A minibinder against Staphylococcus simiae phosphohexomutase

The starting design is a 75-residue minibinder with this sequence: ESVLEEFLLKNGKFPPGFLLFLGASSKSPVKILSKKGIFKISYEEIVEVLKKSKNPEEFNEKLDEVIEKIIKENQ

Its target is phosphohexomutase from Staphylococcus simiae, possibly a single domain of the protein: MDIQLYLLKLLLQYNQKNPNVTPKEYNYQGQKFTEFVSNEFFTVYKLKVDGKFGYIKPNVYCLVSVIDGNGSVTIDNEKYNIEKGQHFILTNDDKTITFKGDIELIVSYA

Computed backbone of the complex, before any changes:
């Protein structure tokens, strides 16, 4: 069982008790973003990378879960291969991240 | 899984992204990908930071202290 997808379902059910919150979809630099929640406590969104994306992340620790596809993430000169089922933290002082591949990610932070 | 649901109910104001993360990592250390390499932080270390934090800002501050210590000790 993909426990990350299960917990994402629980998060979505929790937010549906708040009737003014709906997912927002948008495109940025050819990449699709789906924002599930962003409030004073936390933010959660899905990012669909198609090819290459220079991600400028918030100055906080970000949790990333790869829910589909495969590719790589490059942080400065360090390249890491990533694939479906992997979870990792990006540190608060790594601001510019490059994703490459055909990948779907869940990103969350406080 | 019922443990994770109970945890979410008790910490409903805390960042659920880290709660999702805690559930996924309960059996193994969590990878930290950085410009300095790969590091690991245990589920228990993250939960202790969460328990000691009153709000997201404090959580990020305390987590930073723990993670920077891990990075420094493993370079």

All structures and binding outcomes here are computed, and none comes from an experiment.

The binder's first strand pairs with the backbone of target Ile89 and sets Leu33 against target Tyr80 and Phe88. The turn that follows makes backbone hydrogen bonds to target Tyr80 and Asp94. The binder's first helix lies along target Tyr6, Leu7 and Leu10, while its third helix covers target Tyr61. A long binder loop places Phe21 against target Leu63, Phe88 and Ile89. Each variant is compared with its parent, the best design up to that point.

L8W with L63Q gives a poorer predicted binder. In the first helix, Leu8 rests on target Leu10, whereas the larger tryptophan finds no lasting partner. In the third helix, Gln63 still meets target Tyr61, though the binder settles differently. This pair alone cannot show which mutation is responsible.

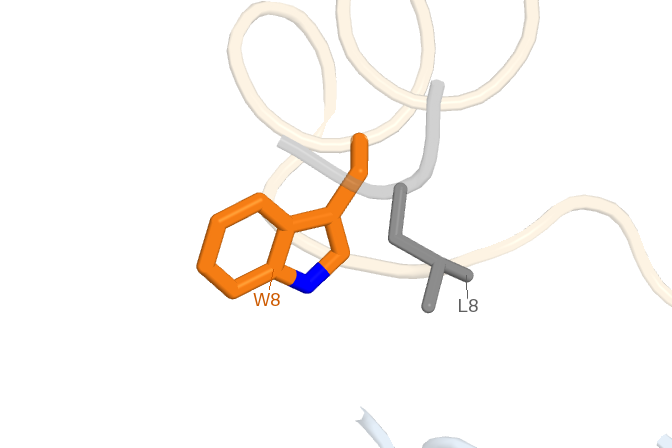
L8W, with the old side chain in gray and the new in orange; target residues, blue in other close-ups, are too distant to appear. Each close-up shows one of several predicted models, with close polar atoms joined by dashes; some don't hold up in repeat predictions, and the text doesn't count them.

L20D with N60V is predicted to be deleterious. Loop residue 20 leaves target Leu7 for Tyr6. In the third helix, Val60 cannot reproduce the hydrogen bond from Asn60 to the backbone of target Ala110, and only grazes target Tyr61. Both the new charge near a nonpolar surface and the missing bond are plausible costs.

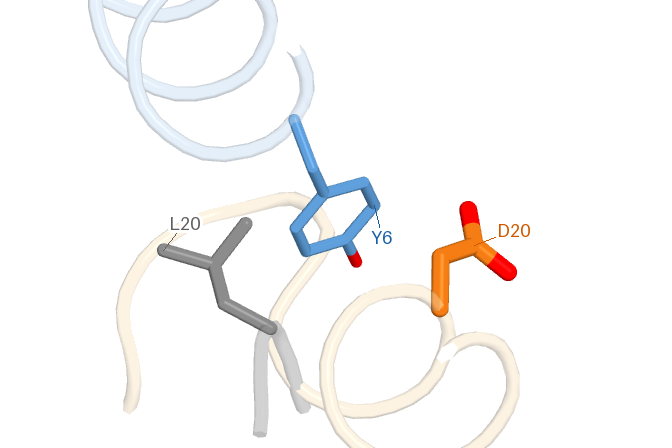
L20D beside target Tyr6.

F14Q with S34A underperforms badly in silico. Loop residue Phe14 only brushes target Phe42, while Gln14 contacts target Phe41 and Phe42 and hydrogen-bonds to Asn39. Ala34 keeps the backbone bond to target Tyr80, but the binder moves and its Lys35 loses the bond to target Asp94. With gains as well as losses, the contacts do not explain so large a drop.

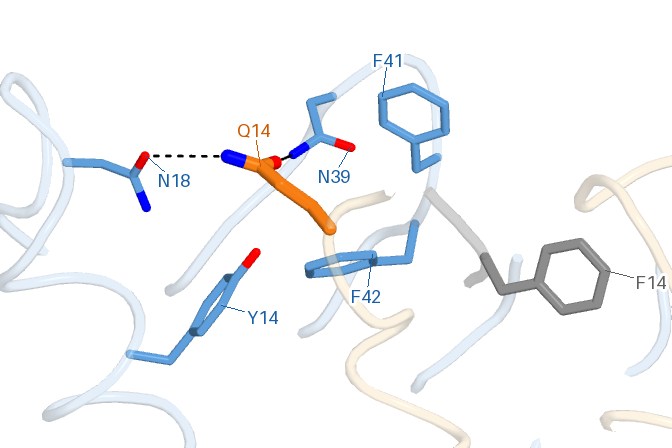
F14Q among target Tyr14, Asn18, Asn39, Phe41 and Phe42.

G37L makes the design far less likely to bind, by the model. Gly37 sits in the turn between the binder's strands, its backbone bonded to target Tyr80, and the leucine variant cannot be placed reliably on the target. Glycine adopts backbone angles that are costly for other residues, so the turn may depend on it.

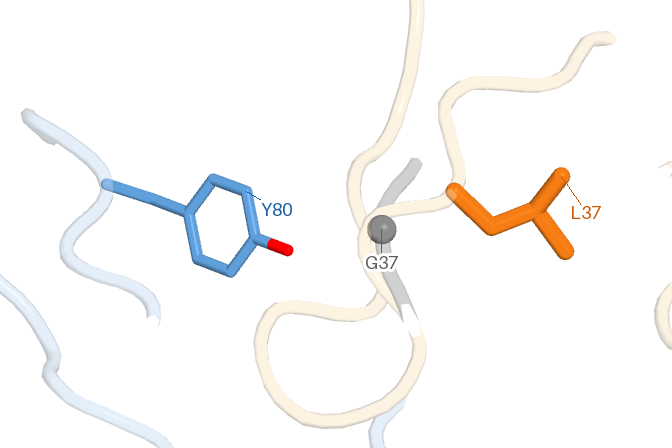
G37L laid onto the parent's pose, near target Tyr80.

L63Q alone is predicted to be deleterious. Glutamine still lies against target Tyr61, but the binder repositions, separating its Phe21 from target Leu63 and its Ala24 from target His87. A polar amide probably suits the tyrosine ring less well than leucine does. This mutation could therefore account for the earlier result with L8W, although that does not show the tryptophan to be harmless.

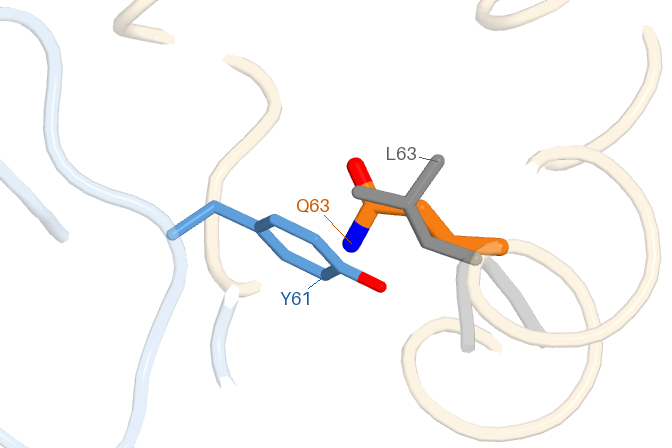
L63Q against target Tyr61.

S34T is predicted to be neutral and is not kept. The bond to target Tyr80 comes from the binder's backbone and survives the added methyl group. Binder Phe21 parts from target Ile89 and binder Lys35 loses its bond to target Asp94, so these losses need not be costly.

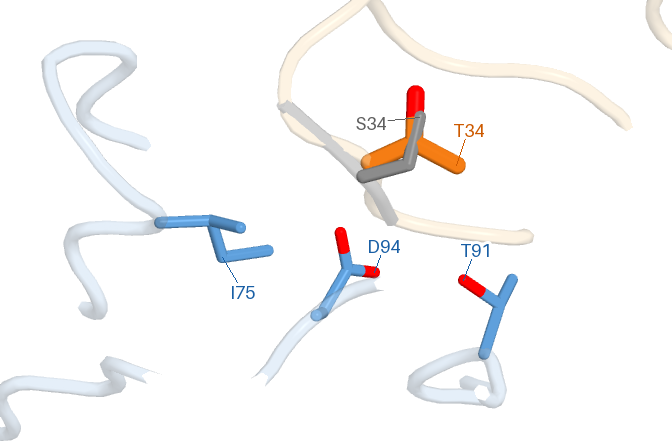
S34T near target Ile75, Thr91 and Asp94.

F14Y with L33F performs about as well as the parent in silico and is set aside. Residue 14 remains marginal beside target Phe42. On the strand, Phe33 keeps leucine's contacts and also reaches target Val73 and Ile82. This hydrophobic patch seems to have room for a ring, though the pair gains nothing overall.

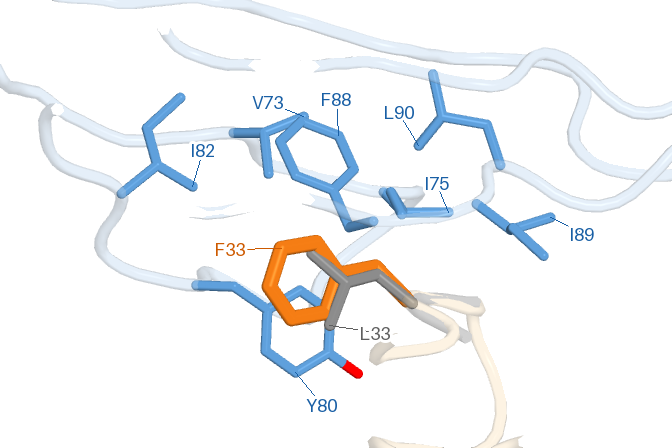
L33F among target Val73, Ile75, Tyr80, Ile82, Phe88, Ile89 and Leu90.

G17F with I38M is predicted to be beneficial, and this variant becomes the parent. Gly17 makes only glancing contact with target Leu63 and Ser108, whereas Phe17 lies against target Phe42. Nearby, binder Phe18 gains target Leu63 and Tyr109, and binder Leu22 also reaches target Leu63, although the bond from binder Asp64 to target Asn92 is lost. On the second strand, Met38 covers target Tyr80 as isoleucine did. Better hydrophobic burial by the loop is a reasonable explanation, but neither mutation is tested alone.

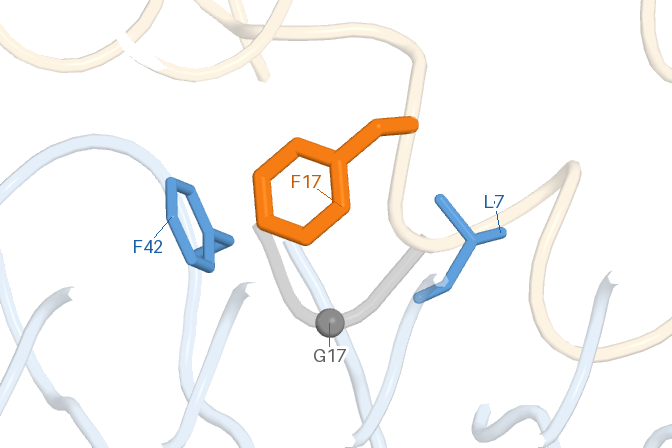
G17F with target Leu7 and Phe42.

L33I with I67Y leaves predicted binding about level, and the parent stays. Ile33 preserves the strand pairing and adds target Val73. In the third helix, residue 67 stays on target Tyr61 while exchanging Ile89 for Thr91. Losses elsewhere, including the bond from binder Gly37 to target Tyr80, may offset any gain.

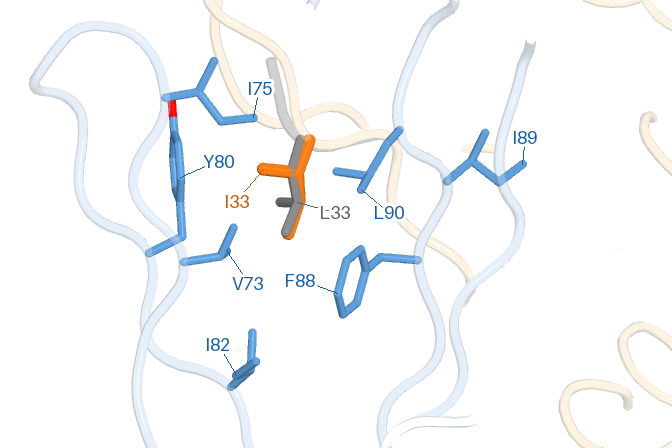
L33I surrounded by target Val73, Ile75, Tyr80, Ile82, Phe88, Ile89 and Leu90.

F21Y with I67Q yields a much poorer predicted binder. In this parent, Phe21 sits against target Ser65 and Ile106, but Tyr21 holds no stable contact, and binder Phe17 and Phe18 lose partners too. Gln67 only skims target Tyr61 and Thr91, where isoleucine engaged Tyr61 and Ile89. Both mutations add polar groups that may be costly to bury, and their effects cannot be separated.

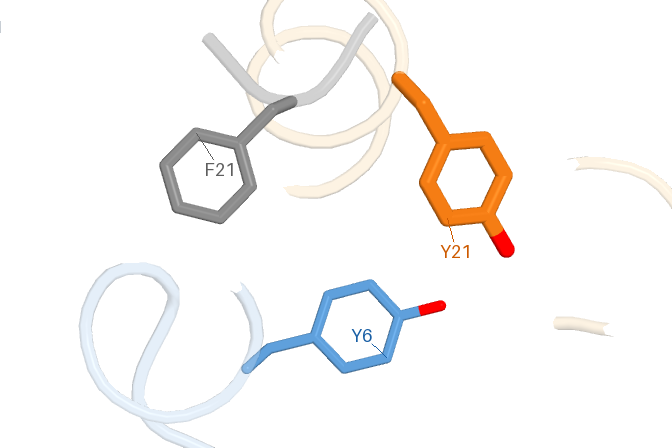
F21Y near target Tyr6.

L22A with A24L is neutral by the model and is not carried forward. These loop positions give up target Leu63 and Ile3, respectively, and find no replacements. Binder Phe17 and Phe18 also lose contacts, while binder Asp64 regains its bond to target Asn92. The unchanged outcome suggests that this particular loop arrangement is not essential.

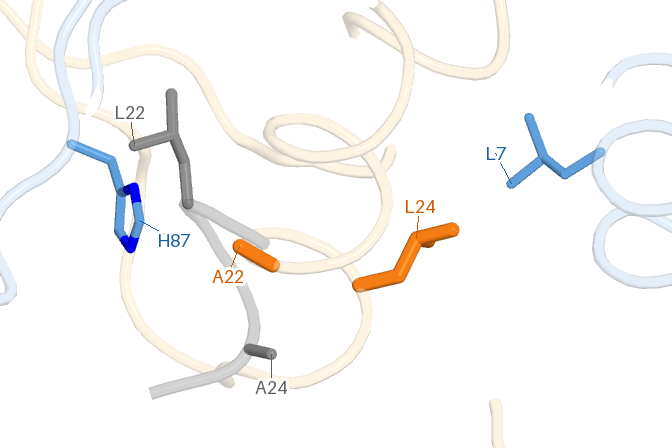
L22A and A24L with target Leu7 and His87.

S26G with E68H is about as likely to bind as the parent, by the model, and is not adopted. Gly26 drops the loop's serine contact with target His87. In the third helix, His68 replaces a like-charge approach to target Asp93 with a hydrogen bond. That looks favorable locally, so the effects may cancel or both be small.

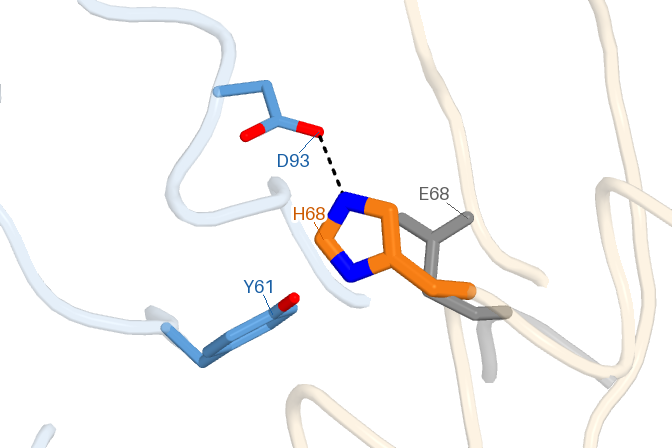
E68H near target Tyr61 and Asp93.

E1I with A24S is predicted to be neutral, leaving the parent in place. Binder Glu1 touches target Tyr6, and isoleucine extends this to Ile3 and Leu7 on the same target helix. Residue 24 leaves target Ile3 for faint contact with Gln4 and His87. Binder Phe17, Phe18 and Leu22 each lose a partner, perhaps balancing the gain at the terminus.

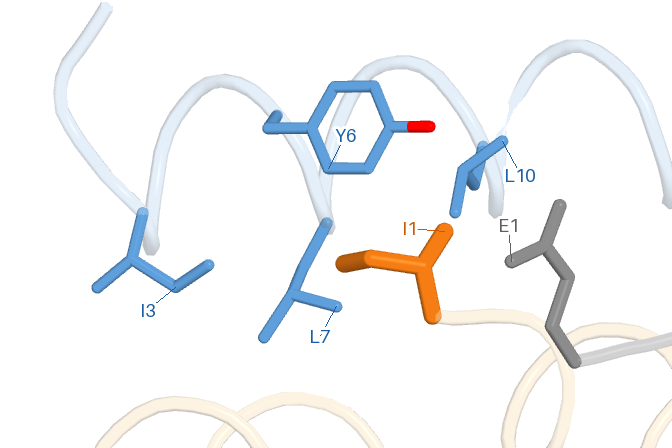
E1I beside target Ile3, Tyr6, Leu7 and Leu10.

S26P roughly matches the parent in silico and is not retained. Proline loses serine's contact with target His87, and the backbone bond from binder Lys31 to that histidine also goes. Together with the glycine variant, this suggests that Ser26 contributes little.

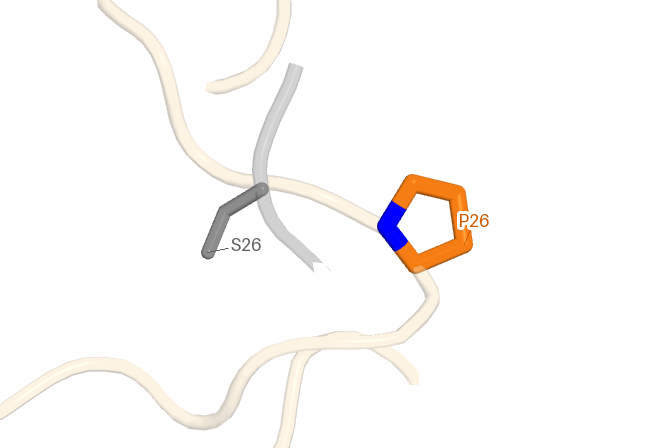
S26P, with no target residue near enough to be drawn.

L22P produces a better predicted binder and becomes the parent. Where binder Leu22 touched target Leu63, Pro22 nestles among target Ile3, Leu7, Ser65 and Ile106, bridging helix and strands. The binder resettles, bringing its Ala24 to target His87 and its Ile46 to target Ile89, while Phe17 and Phe18 leave their earlier partners. Proline's compact ring may both fit this site and restrain the loop. Simply shortening leucine seems insufficient, since alanine brought no gain when paired with A24L.

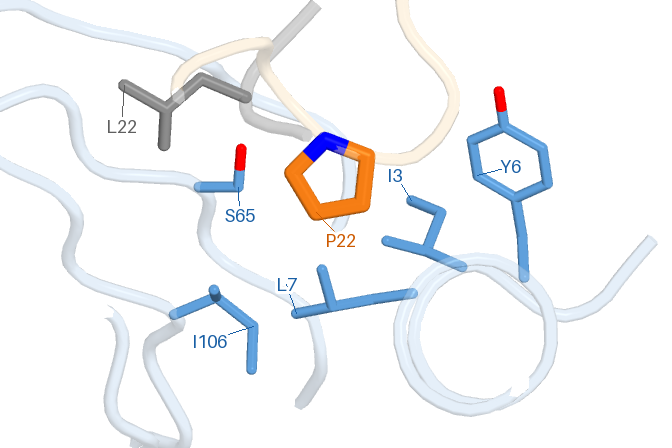
L22P among target Ile3, Tyr6, Leu7, Ser65 and Ile106.

L63F underperforms the new parent in silico. Phenylalanine retains target Tyr61 and adds Ile89, but the binder moves, taking its Met38 off target Tyr80 and breaking the backbone bond from its Lys31 to target His87. Since glutamine also fares worse here, the position appears to need leucine's size as well as its nonpolar character.

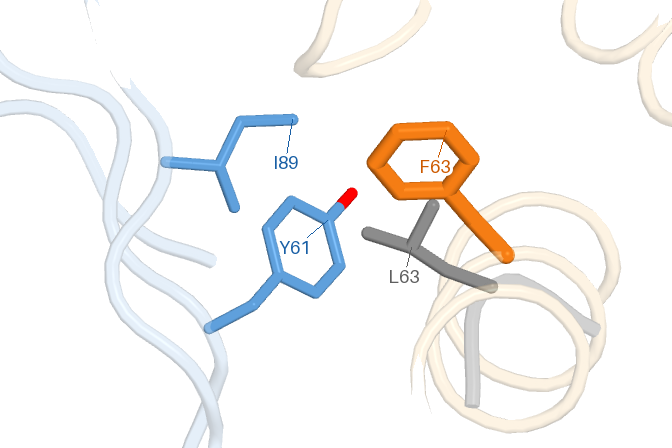
L63F with target Tyr61 and Ile89.

F17H with S34R is predicted to be strongly deleterious. Phe17 has no persistent partner in this parent, whereas His17 meets target Leu63 and makes a backbone bond to target Ser108. Arg34 gains a salt bridge to target Asp93 but loses the backbone bond to target Tyr80, and binder Lys35 comes away from target Asp94. Disruption of the turn may outweigh the new interactions, though neither mutation is isolated.

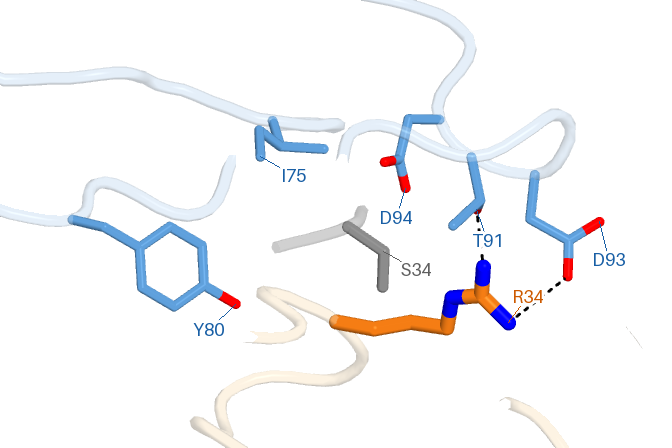
S34R near target Ile75, Tyr80, Thr91, Asp93 and Asp94.

P29G with E68I is far less likely to bind, by the model. Pro29, on the first strand, only brushes target His87, and neither new residue engages the target. The like-charge approach to target Asp93 disappears, but so do the bond from binder Lys31 to target His87 and the contacts of binder Met38 and Ile46. Glycine may loosen the strand, or isoleucine may suit the helix surface poorly; the contacts do not settle it.

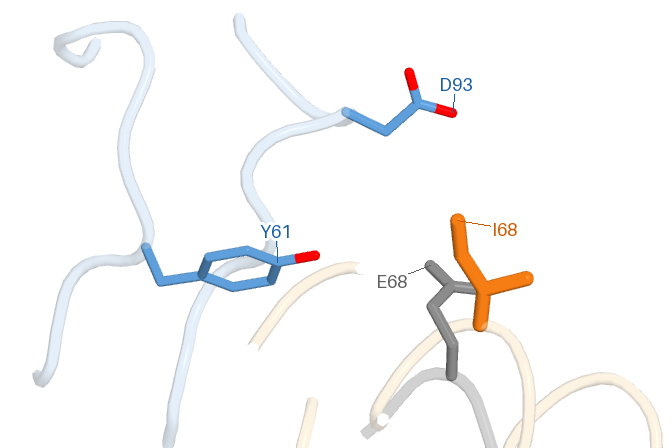
E68I near target Tyr61 and Asp93.

E6I with L63E gives a much poorer predicted binder. Position 6, in the binder's first helix, has no regular target partner before or after. Glu63 keeps only a tenuous hold on target Tyr61 and Ala110, and binder Lys35, Ile46 and Pro56 lose contacts as the complex rearranges. Charge at position 63 is the likelier cause, given the other substitutions there, but E6I may contribute.

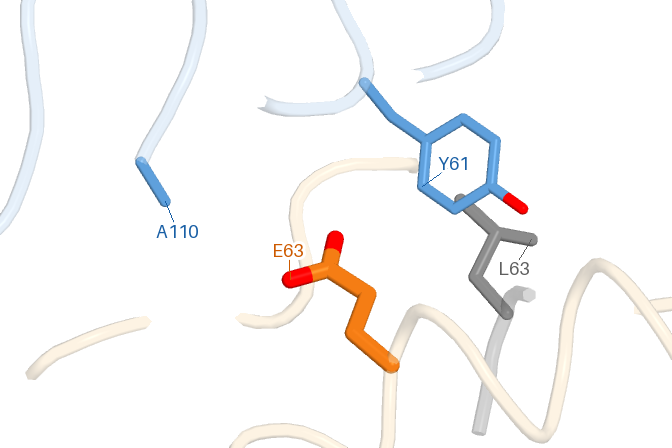
L63E beside target Tyr61 and Ala110.

The best design overall carries G17F, L22P and I38M. It is a far better predicted binder than the start, with a confidently modelled interface, and has this sequence: ESVLEEFLLKNGKFPPFFLLFPGASSKSPVKILSKKGMFKISYEEIVEVLKKSKNPEEFNEKLDEVIEKIIKENQ

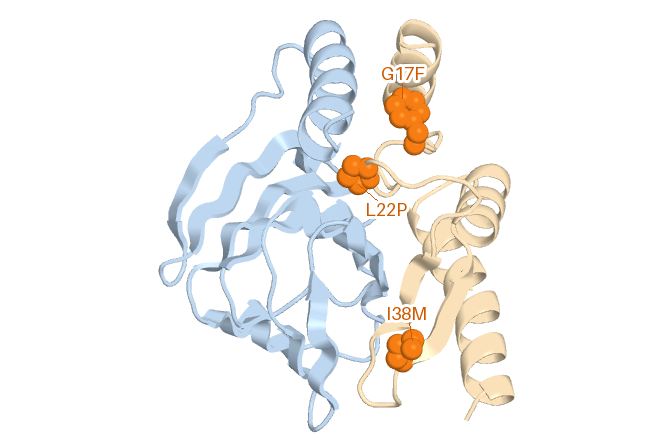
The final complex, with the target in pale blue, the binder in pale orange and the side chains from G17F, L22P and I38M as orange spheres.

The predictions favor a binder that pairs a strand with target His87 and Ile89 and covers the surrounding nonpolar surface. Binder Lys31 and Leu33 supply the backbone bonds, and position 33 appears to accept leucine, isoleucine or phenylalanine against target Tyr80 and Phe88. The following turn does best with serine or threonine at 34 and glycine at 37, followed by a nonpolar residue such as Met38 over target Tyr80.

In the binder's long loop, the clearest predicted preference is proline at 22, next to a phenylalanine at 21 that contacts target Leu63, Val64, His87 and Phe88. Binder Phe14, Phe18 and Leu19 extend the hydrophobic cover to target Phe41, the target helix around Leu10, and target Phe42, respectively, while binder positions 24 and 26 appear tolerant. On the binder's third helix, the favored arrangement has Leu63 and a large hydrophobic residue at 67 against target Tyr61, with Asn60 and Asp64 providing hydrogen bonds.

The predictions argue against polar, charged or bulkier replacements for binder Leu63, and against leucine in place of Gly37. Evidence from paired mutations also suggests caution with added polarity at binder positions 20, 21 and 67, with alanine or arginine at 34, and with removing Pro29 or Asn60. An added contact or salt bridge is not enough to improve predicted binding, and has to be weighed against what the strand, turn and loop give up.